# Mutating a nanobody against a bacterial DUF1330 protein

The target is a bacterial DUF1330 domain-containing protein. Its site consists of loops rich in acidic residues, bordered by strands and a short stretch of helix.

Target sequence: MSAYLVGDITITDAEAYAEYAKLVPSIIEKHAGRYLVRGGNAEIREGDWEPDRMVVLEFPSKQAAIDFLEDPAYAPVAAIRHANAETRLVLVEGYE

Starting nanobody (VHH): QVQLQESGGGLVQPGGSLRLSCAASGFTFSNYYMYWVRQAPEKGLEWVSTISKKGSKTYYKDSVKGRFTVSRDNAKNTLYLQMNSLKPEDAAQYYCARASLRSGSLSYRGQGTQVTVSS

All structures and outcomes are computed, with each effect inferred by comparing how predicted interfaces score. Numbering runs sequentially along each chain, not by an antibody scheme. Every mutation is made in the binder, on the best design so far, called the incumbent.

## 1. Positions 31 and 33

What do Asn31His and Tyr33His do in CDR1?

The mutant ranks about level with the starting design, which stays the incumbent. Tyr33 lies against target Thr10, Glu50, Pro51 and Asp52 and hydrogen-bonds to the Glu50 backbone, whereas His33 keeps only the Asp52 contact. Firmer packing of His31 on target Glu43, and a new contact between binder Trp47 and target Asp13, may compensate.

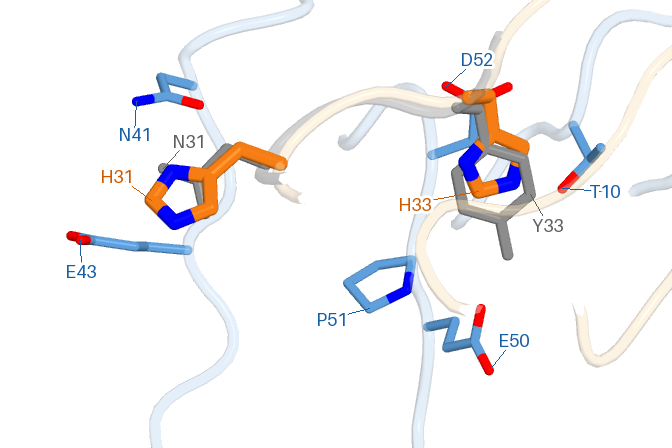
Tyr33His and Asn31His, with old side chains gray, new ones orange and target residues, including Glu43, Glu50 and Asp52, blue. The close-ups each come from a single predicted structure, whose polar contacts are dashed; the description keeps to bonds found in a majority of the models.

## 2. Positions 56 and 106

How does Ser56Tyr fare with Leu106Asn?

It ranks lower. In the incumbent, Ser56 hydrogen-bonds to target Glu50 and Leu106 rests on target Ala14. The mutant cannot be placed reliably, so its contacts are unknown.

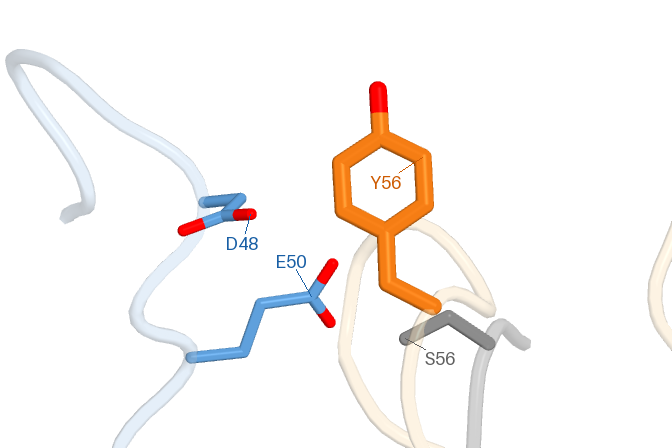
Ser56Tyr beside target Asp48 and Glu50.

## 3. Positions 31 and 57

What comes of Asn31Asp and Lys57Tyr?

They are predicted to weaken binding. Binder Asn31 only grazes target Asn41, Ala42 and Glu43, and Lys57 has no lasting partner. With no dependable pose for the mutant, contacts do not explain the drop.

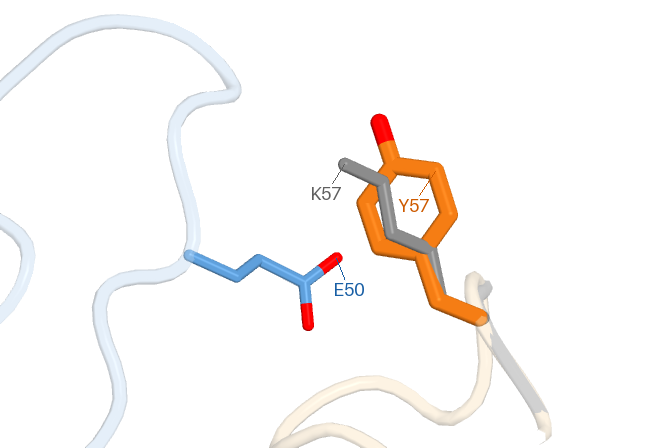
Lys57Tyr near target Glu50, with the mutant overlaid on the earlier pose.

## 4. Positions 54 and 101

Where do Lys54Arg and Leu101Tyr leave the design?

It ranks higher and becomes the incumbent. In CDR2, Arg54 keeps the lysine's contacts with target Glu50, adding packing on Ile44 and a hydrogen bond to the Gly47 backbone. In CDR3, Tyr101 covers target Gly39, Gly40 and Asn41, where leucine packed on Gly40, but loses a backbone hydrogen bond to Arg53. Binder Asn31 also gains a hydrogen bond to target Asn41. Either mutation could account for the gain.

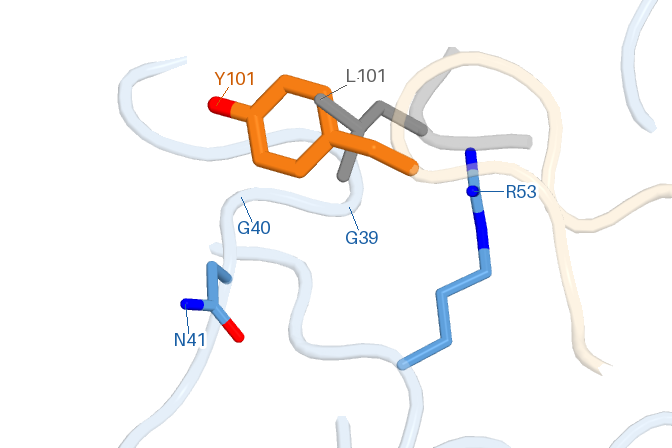
Leu101Tyr with target Gly39, Gly40, Asn41 and Arg53.

## 5. Positions 100 and 104

What happens when CDR3 takes Ser100Asp and Gly104Leu?

The mutant is superior by the score, and both mutations are kept. Gly104 only brushes target Ile11 and Arg53, while leucine packs against Tyr17 and Arg53. That nonpolar surface plausibly outweighs the loss of binder Asn31's bond to target Asn41 and binder Leu106's contact with target Ala14. Neither residue at 100 contacts the target steadily, though an indirect effect is possible.

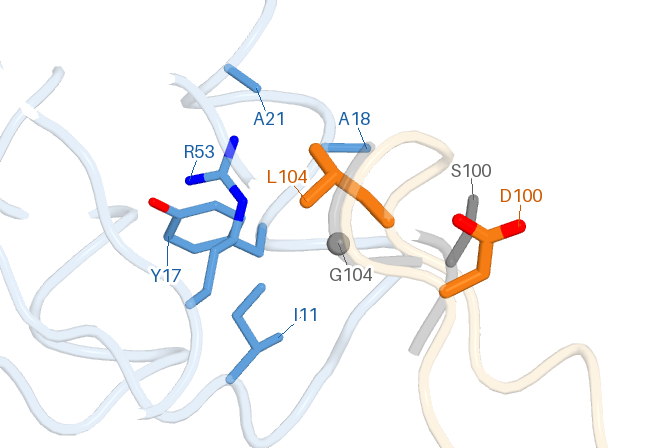
Gly104Leu and Ser100Asp with target Ile11, Tyr17 and Arg53.

## 6. Positions 31 and 57

How do Asn31Ser and Lys57Asp affect the ranking?

The mutant ranks far lower. The incumbent's Asn31 packs on target Glu43, and its Lys57 sits near target Arg88, another positive charge. Reversing that charge looks attractive on paper, but the mutant has no trustworthy pose to interpret.

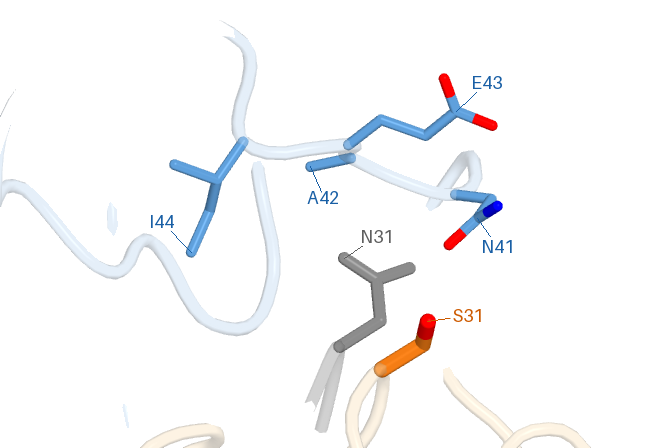
Asn31Ser beside target Asn41 through Ile44.

## 7. Positions 56 and 57

What if Lys57Asp comes with Ser56Lys?

The pair is inferior by the score. Position 56 trades its hydrogen bond to target Glu50 for a salt bridge with Asp48, while Asp57 scarcely reaches target Arg88. Binder Tyr35 gains a hydrogen bond to the target Ile11 backbone. The serine's bond may be worth more than these additions, or Asp57 may carry its own cost.

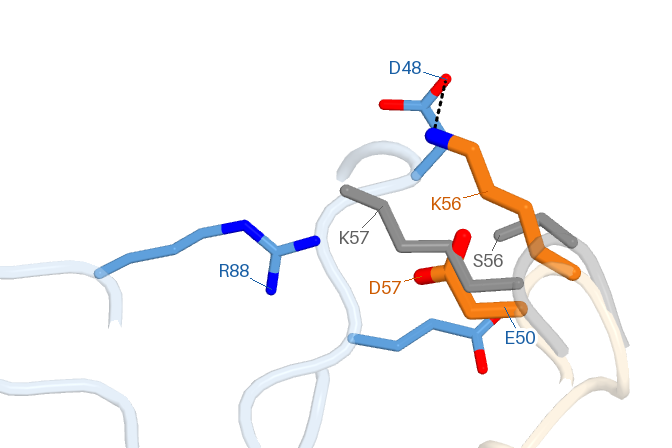
Ser56Lys and Lys57Asp with target Asp48, Glu50 and Arg88.

## 8. Positions 31 and 56

And Ser56Lys together with Asn31Ser?

This mutant also ranks lower. Lys56 merely skims target Asp48 and Glu50, without the serine's hydrogen bond. Ser31 gives up packing on target Glu43 for a faint touch on Asn41. Both positions loosen, so either may be responsible.

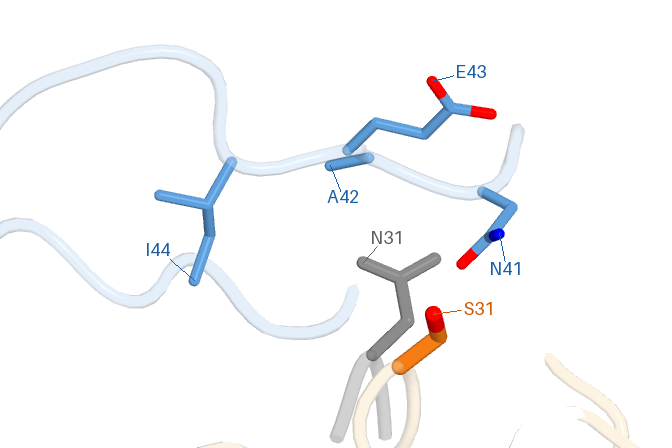
Asn31Ser with target Asn41, Ala42, Glu43 and Ile44.

## 9. Positions 31 and 32

What is the effect of Asn31Asp and Tyr32Ile?

Binding is predicted to weaken. Binder Asn31's packing on target Glu43 and Tyr32's light touch on target Asn41 both vanish, with nothing in their place. An aspartate may also be unwelcome near the acidic Glu43.

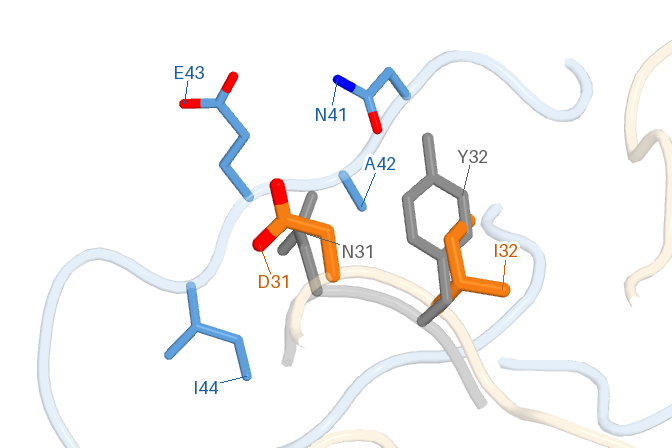
Asn31Asp and Tyr32Ile beside target Asn41 through Ile44.

## 10. Positions 31 and 101

How does a mutant with Asn31Tyr and Tyr101Asp compare?

It ranks below the incumbent. Tyr31 adds hydrogen bonds to target Asn41 and Glu43, and binder residues 99, 100 and 103 gain contacts with target Arg53. However, the incumbent's Tyr101 now packs on target Gly39, Asp52 and Arg53 and hydrogen-bonds to Asp52, whereas Asp101 offers only backbone bonds to target Asn41 and Arg53. The extra contacts apparently do not replace the ring.

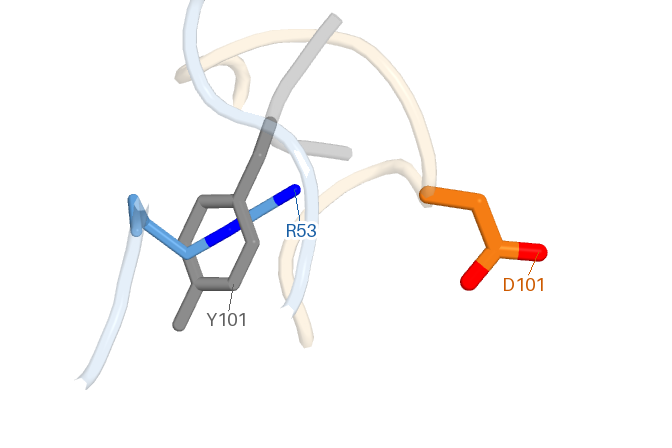
Tyr101Asp near target Arg53, with the old binder overlaid on the new pose.

## 11. Positions 56 and 104

What do two aromatics, Ser56Phe and Leu104Trp, bring?

The result is inferior by the score. Trp104 keeps leucine's target partners, Tyr17 and Arg53, and adds Ile11, Ala21 and Arg38. Phe56 lies against target Glu50 but has no hydroxyl to bond with it. That loss may be the cost, leaving the tryptophan's own effect unresolved.

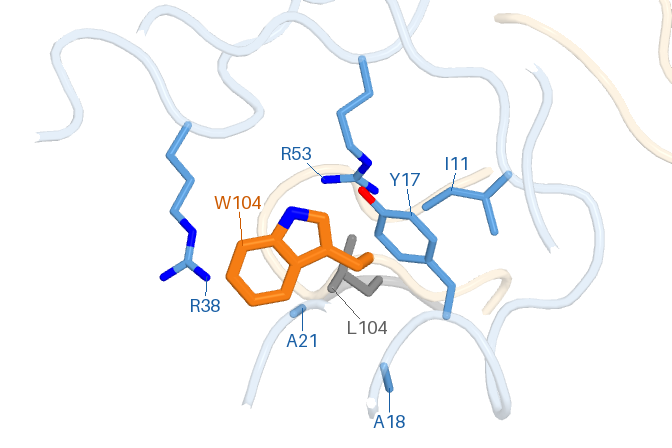
Leu104Trp among target Ile11, Tyr17, Ala21, Arg38 and Arg53.

## 12. Positions 35 and 101

What follows from Tyr35Arg and Tyr101Leu?

They are predicted to strengthen binding, giving a new incumbent. Arg35 hydrogen-bonds to the target Ile11 backbone, replacing the tyrosine's bond to Asp52. Leu101 retains target Gly39 and Arg53 but lets go of Asp52, and binder Leu106 returns to target Ala14. Arginine's reach may help, but the two effects are not separated.

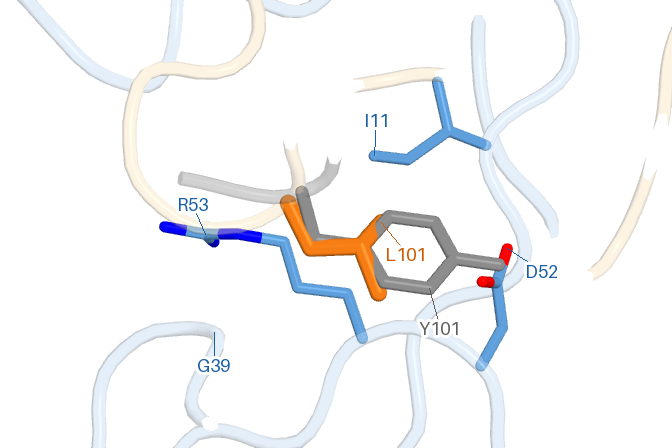
Tyr101Leu with target Ile11, Gly39, Asp52 and Arg53.

## 13. Positions 57 and 101

How does this incumbent respond to Lys57Asp and Leu101Tyr?

The mutant is far inferior by the score. Asp57 removes the like charge near target Arg88 but finds no stable partner. Tyr101 rests only on target Asp52, losing leucine's packing on Gly39 and Arg53 and its backbone bond to Arg53, which probably contributes.

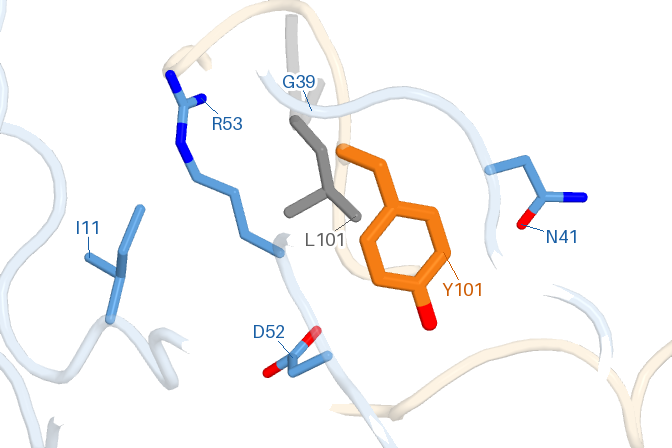
Leu101Tyr near target Gly39, Asn41, Asp52 and Arg53.

## 14. Positions 31 and 101

What about Leu101Tyr with Asn31Ser?

This pair ranks lower. Tyr101 keeps its hold on target Arg53 and exchanges Gly39 for packing and a hydrogen bond with Asp52. Ser31 loses a marginal contact with target Glu43. These modest changes do not clearly explain the result.

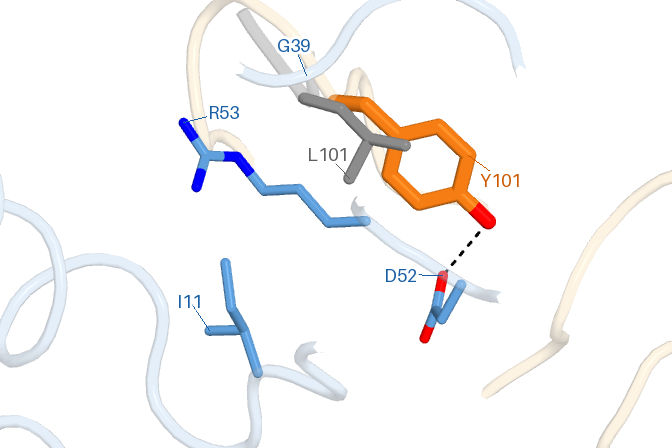
Leu101Tyr beside target Ile11, Gly39, Asp52 and Arg53.

## 15. Positions 52 and 57

What do Ser52His and Lys57Trp do in CDR2?

They are predicted to weaken binding greatly. Binder Ser52 hydrogen-bonds to target Glu50, and Lys57 lies near target Arg88. Larger rings may crowd this region, but no reliable pose is available to check that.

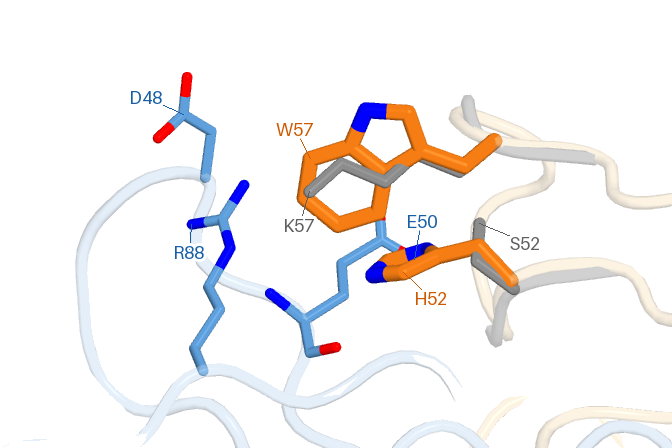
Ser52His and Lys57Trp overlaid on the earlier pose, with target Asp48, Glu50 and Arg88.

## 16. Positions 101 and 104

How do Leu101Ile and Leu104Asp fare?

The mutant ranks lower. Asp104 forms salt bridges with target Arg38 and Arg53 and touches Ala21, but leaves Tyr17. Ile101 shifts from target Gly39 and Arg53 to Asn41, losing its backbone hydrogen bond, and binder Tyr59 comes off target Thr10. Charge pairing seems not to repay these losses.

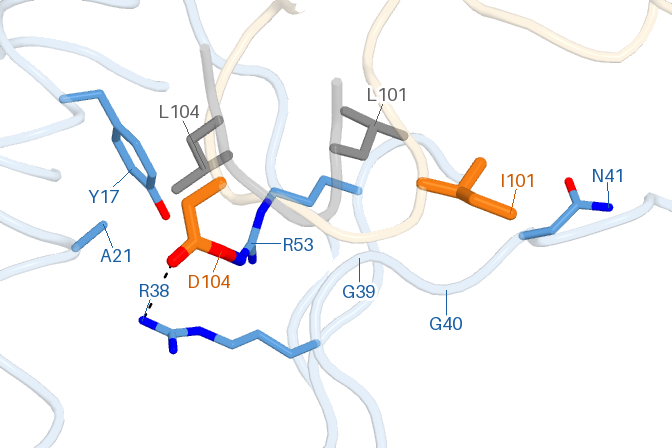
Leu104Asp and Leu101Ile with target Tyr17, Arg38, Asn41 and Arg53.

## 17. Positions 99 and 101

What happens when Ala99Leu accompanies Leu101Tyr?

The mutant ranks higher and takes over as incumbent. Leu99 reaches target Ile11, a nonpolar match, where alanine makes no steady contact. Tyr101 keeps leucine's contacts with target Gly39 and Arg53 while adding packing and a hydrogen bond with Asp52. Since Leu101Tyr ranks lower with other partners on the same incumbent, its value may depend on its company.

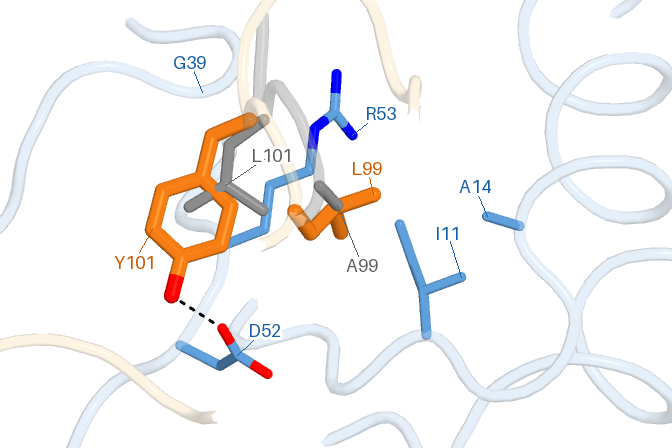
Leu101Tyr and Ala99Leu with target Ile11, Gly39, Asp52 and Arg53.

## 18. Positions 35 and 104

What results from the reversions Arg35Tyr and Leu104Gly?

The mutant ranks far lower. Tyr35 hydrogen-bonds to target Asp52 and the Ile11 backbone, but cannot supply the salt bridge that binder Arg35 now makes with Asp52. Gly104 loses the packing on target Tyr17 and Arg53, although binder Arg102 gains a backbone bond to Arg53. The salt bridge, the leucine or both appear important.

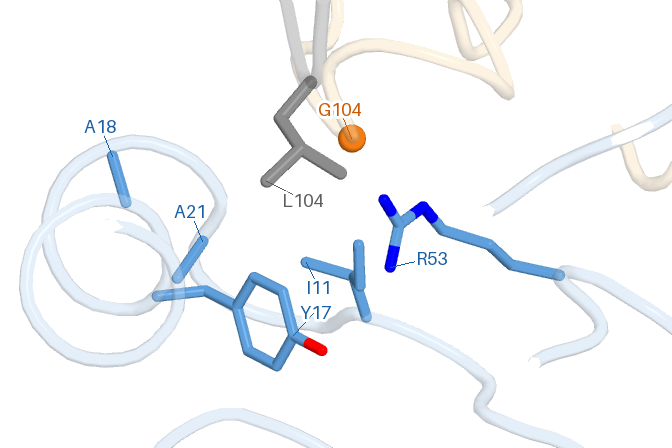
Leu104Gly with target Ile11, Tyr17 and Arg53.

## What does this target want from a binder?

The best design is mutant 17, which ranks far above the start and has a confidently predicted interface. It carries Tyr35Arg, Lys54Arg, Ala99Leu, Ser100Asp, Leu101Tyr and Gly104Leu.

Final sequence: QVQLQESGGGLVQPGGSLRLSCAASGFTFSNYYMRWVRQAPEKGLEWVSTISKRGSKTYYKDSVKGRFTVSRDNAKNTLYLQMNSLKPEDAAQYYCARLDYRSLSLSYRGQGTQVTVSS

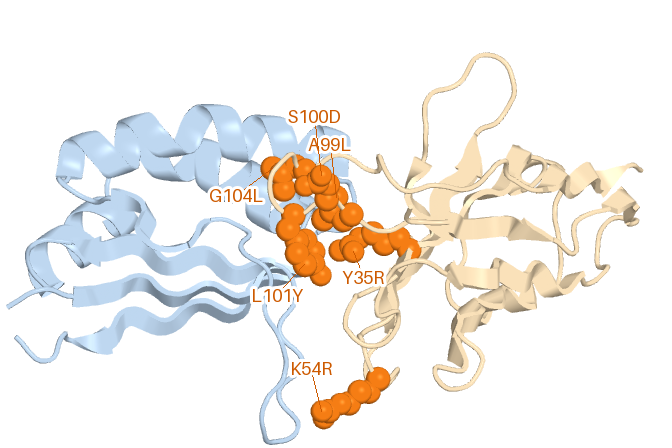
The final complex, with the target pale blue, the binder pale orange and side chains that differ from the start as orange spheres.

Because mutations come in pairs, preferences at single positions are inferences. Against the acidic loops, the predictions favor hydrogen-bond donors and well-placed positive charges. Small binder serines at 52 and 56 bond to target Glu50, binder Lys53 and Arg54 reach the target backbone, and binder Arg35 pairs with target Asp52. The binder's aromatic Tyr33, Trp47 and Tyr59 supply packing around target Thr10 and Thr12.

In CDR3, the predictions favor nonpolar bulk: leucine at 99 against target Ile11, leucine at 104 against target Tyr17 and Arg53, and tyrosine or leucine at 101, seated on target Gly39 and Arg53.

They disfavor large replacements for the two serines, aspartate at 101 or 104, and undoing Arg35 and Leu104 together. No mutant that changes binder Asn31 ranks higher, and every one that replaces binder Lys57 ranks lower, despite the nearby target Arg88. New salt bridges or hydrogen bonds are no assurance of a better ranking when established contacts are lost along the way.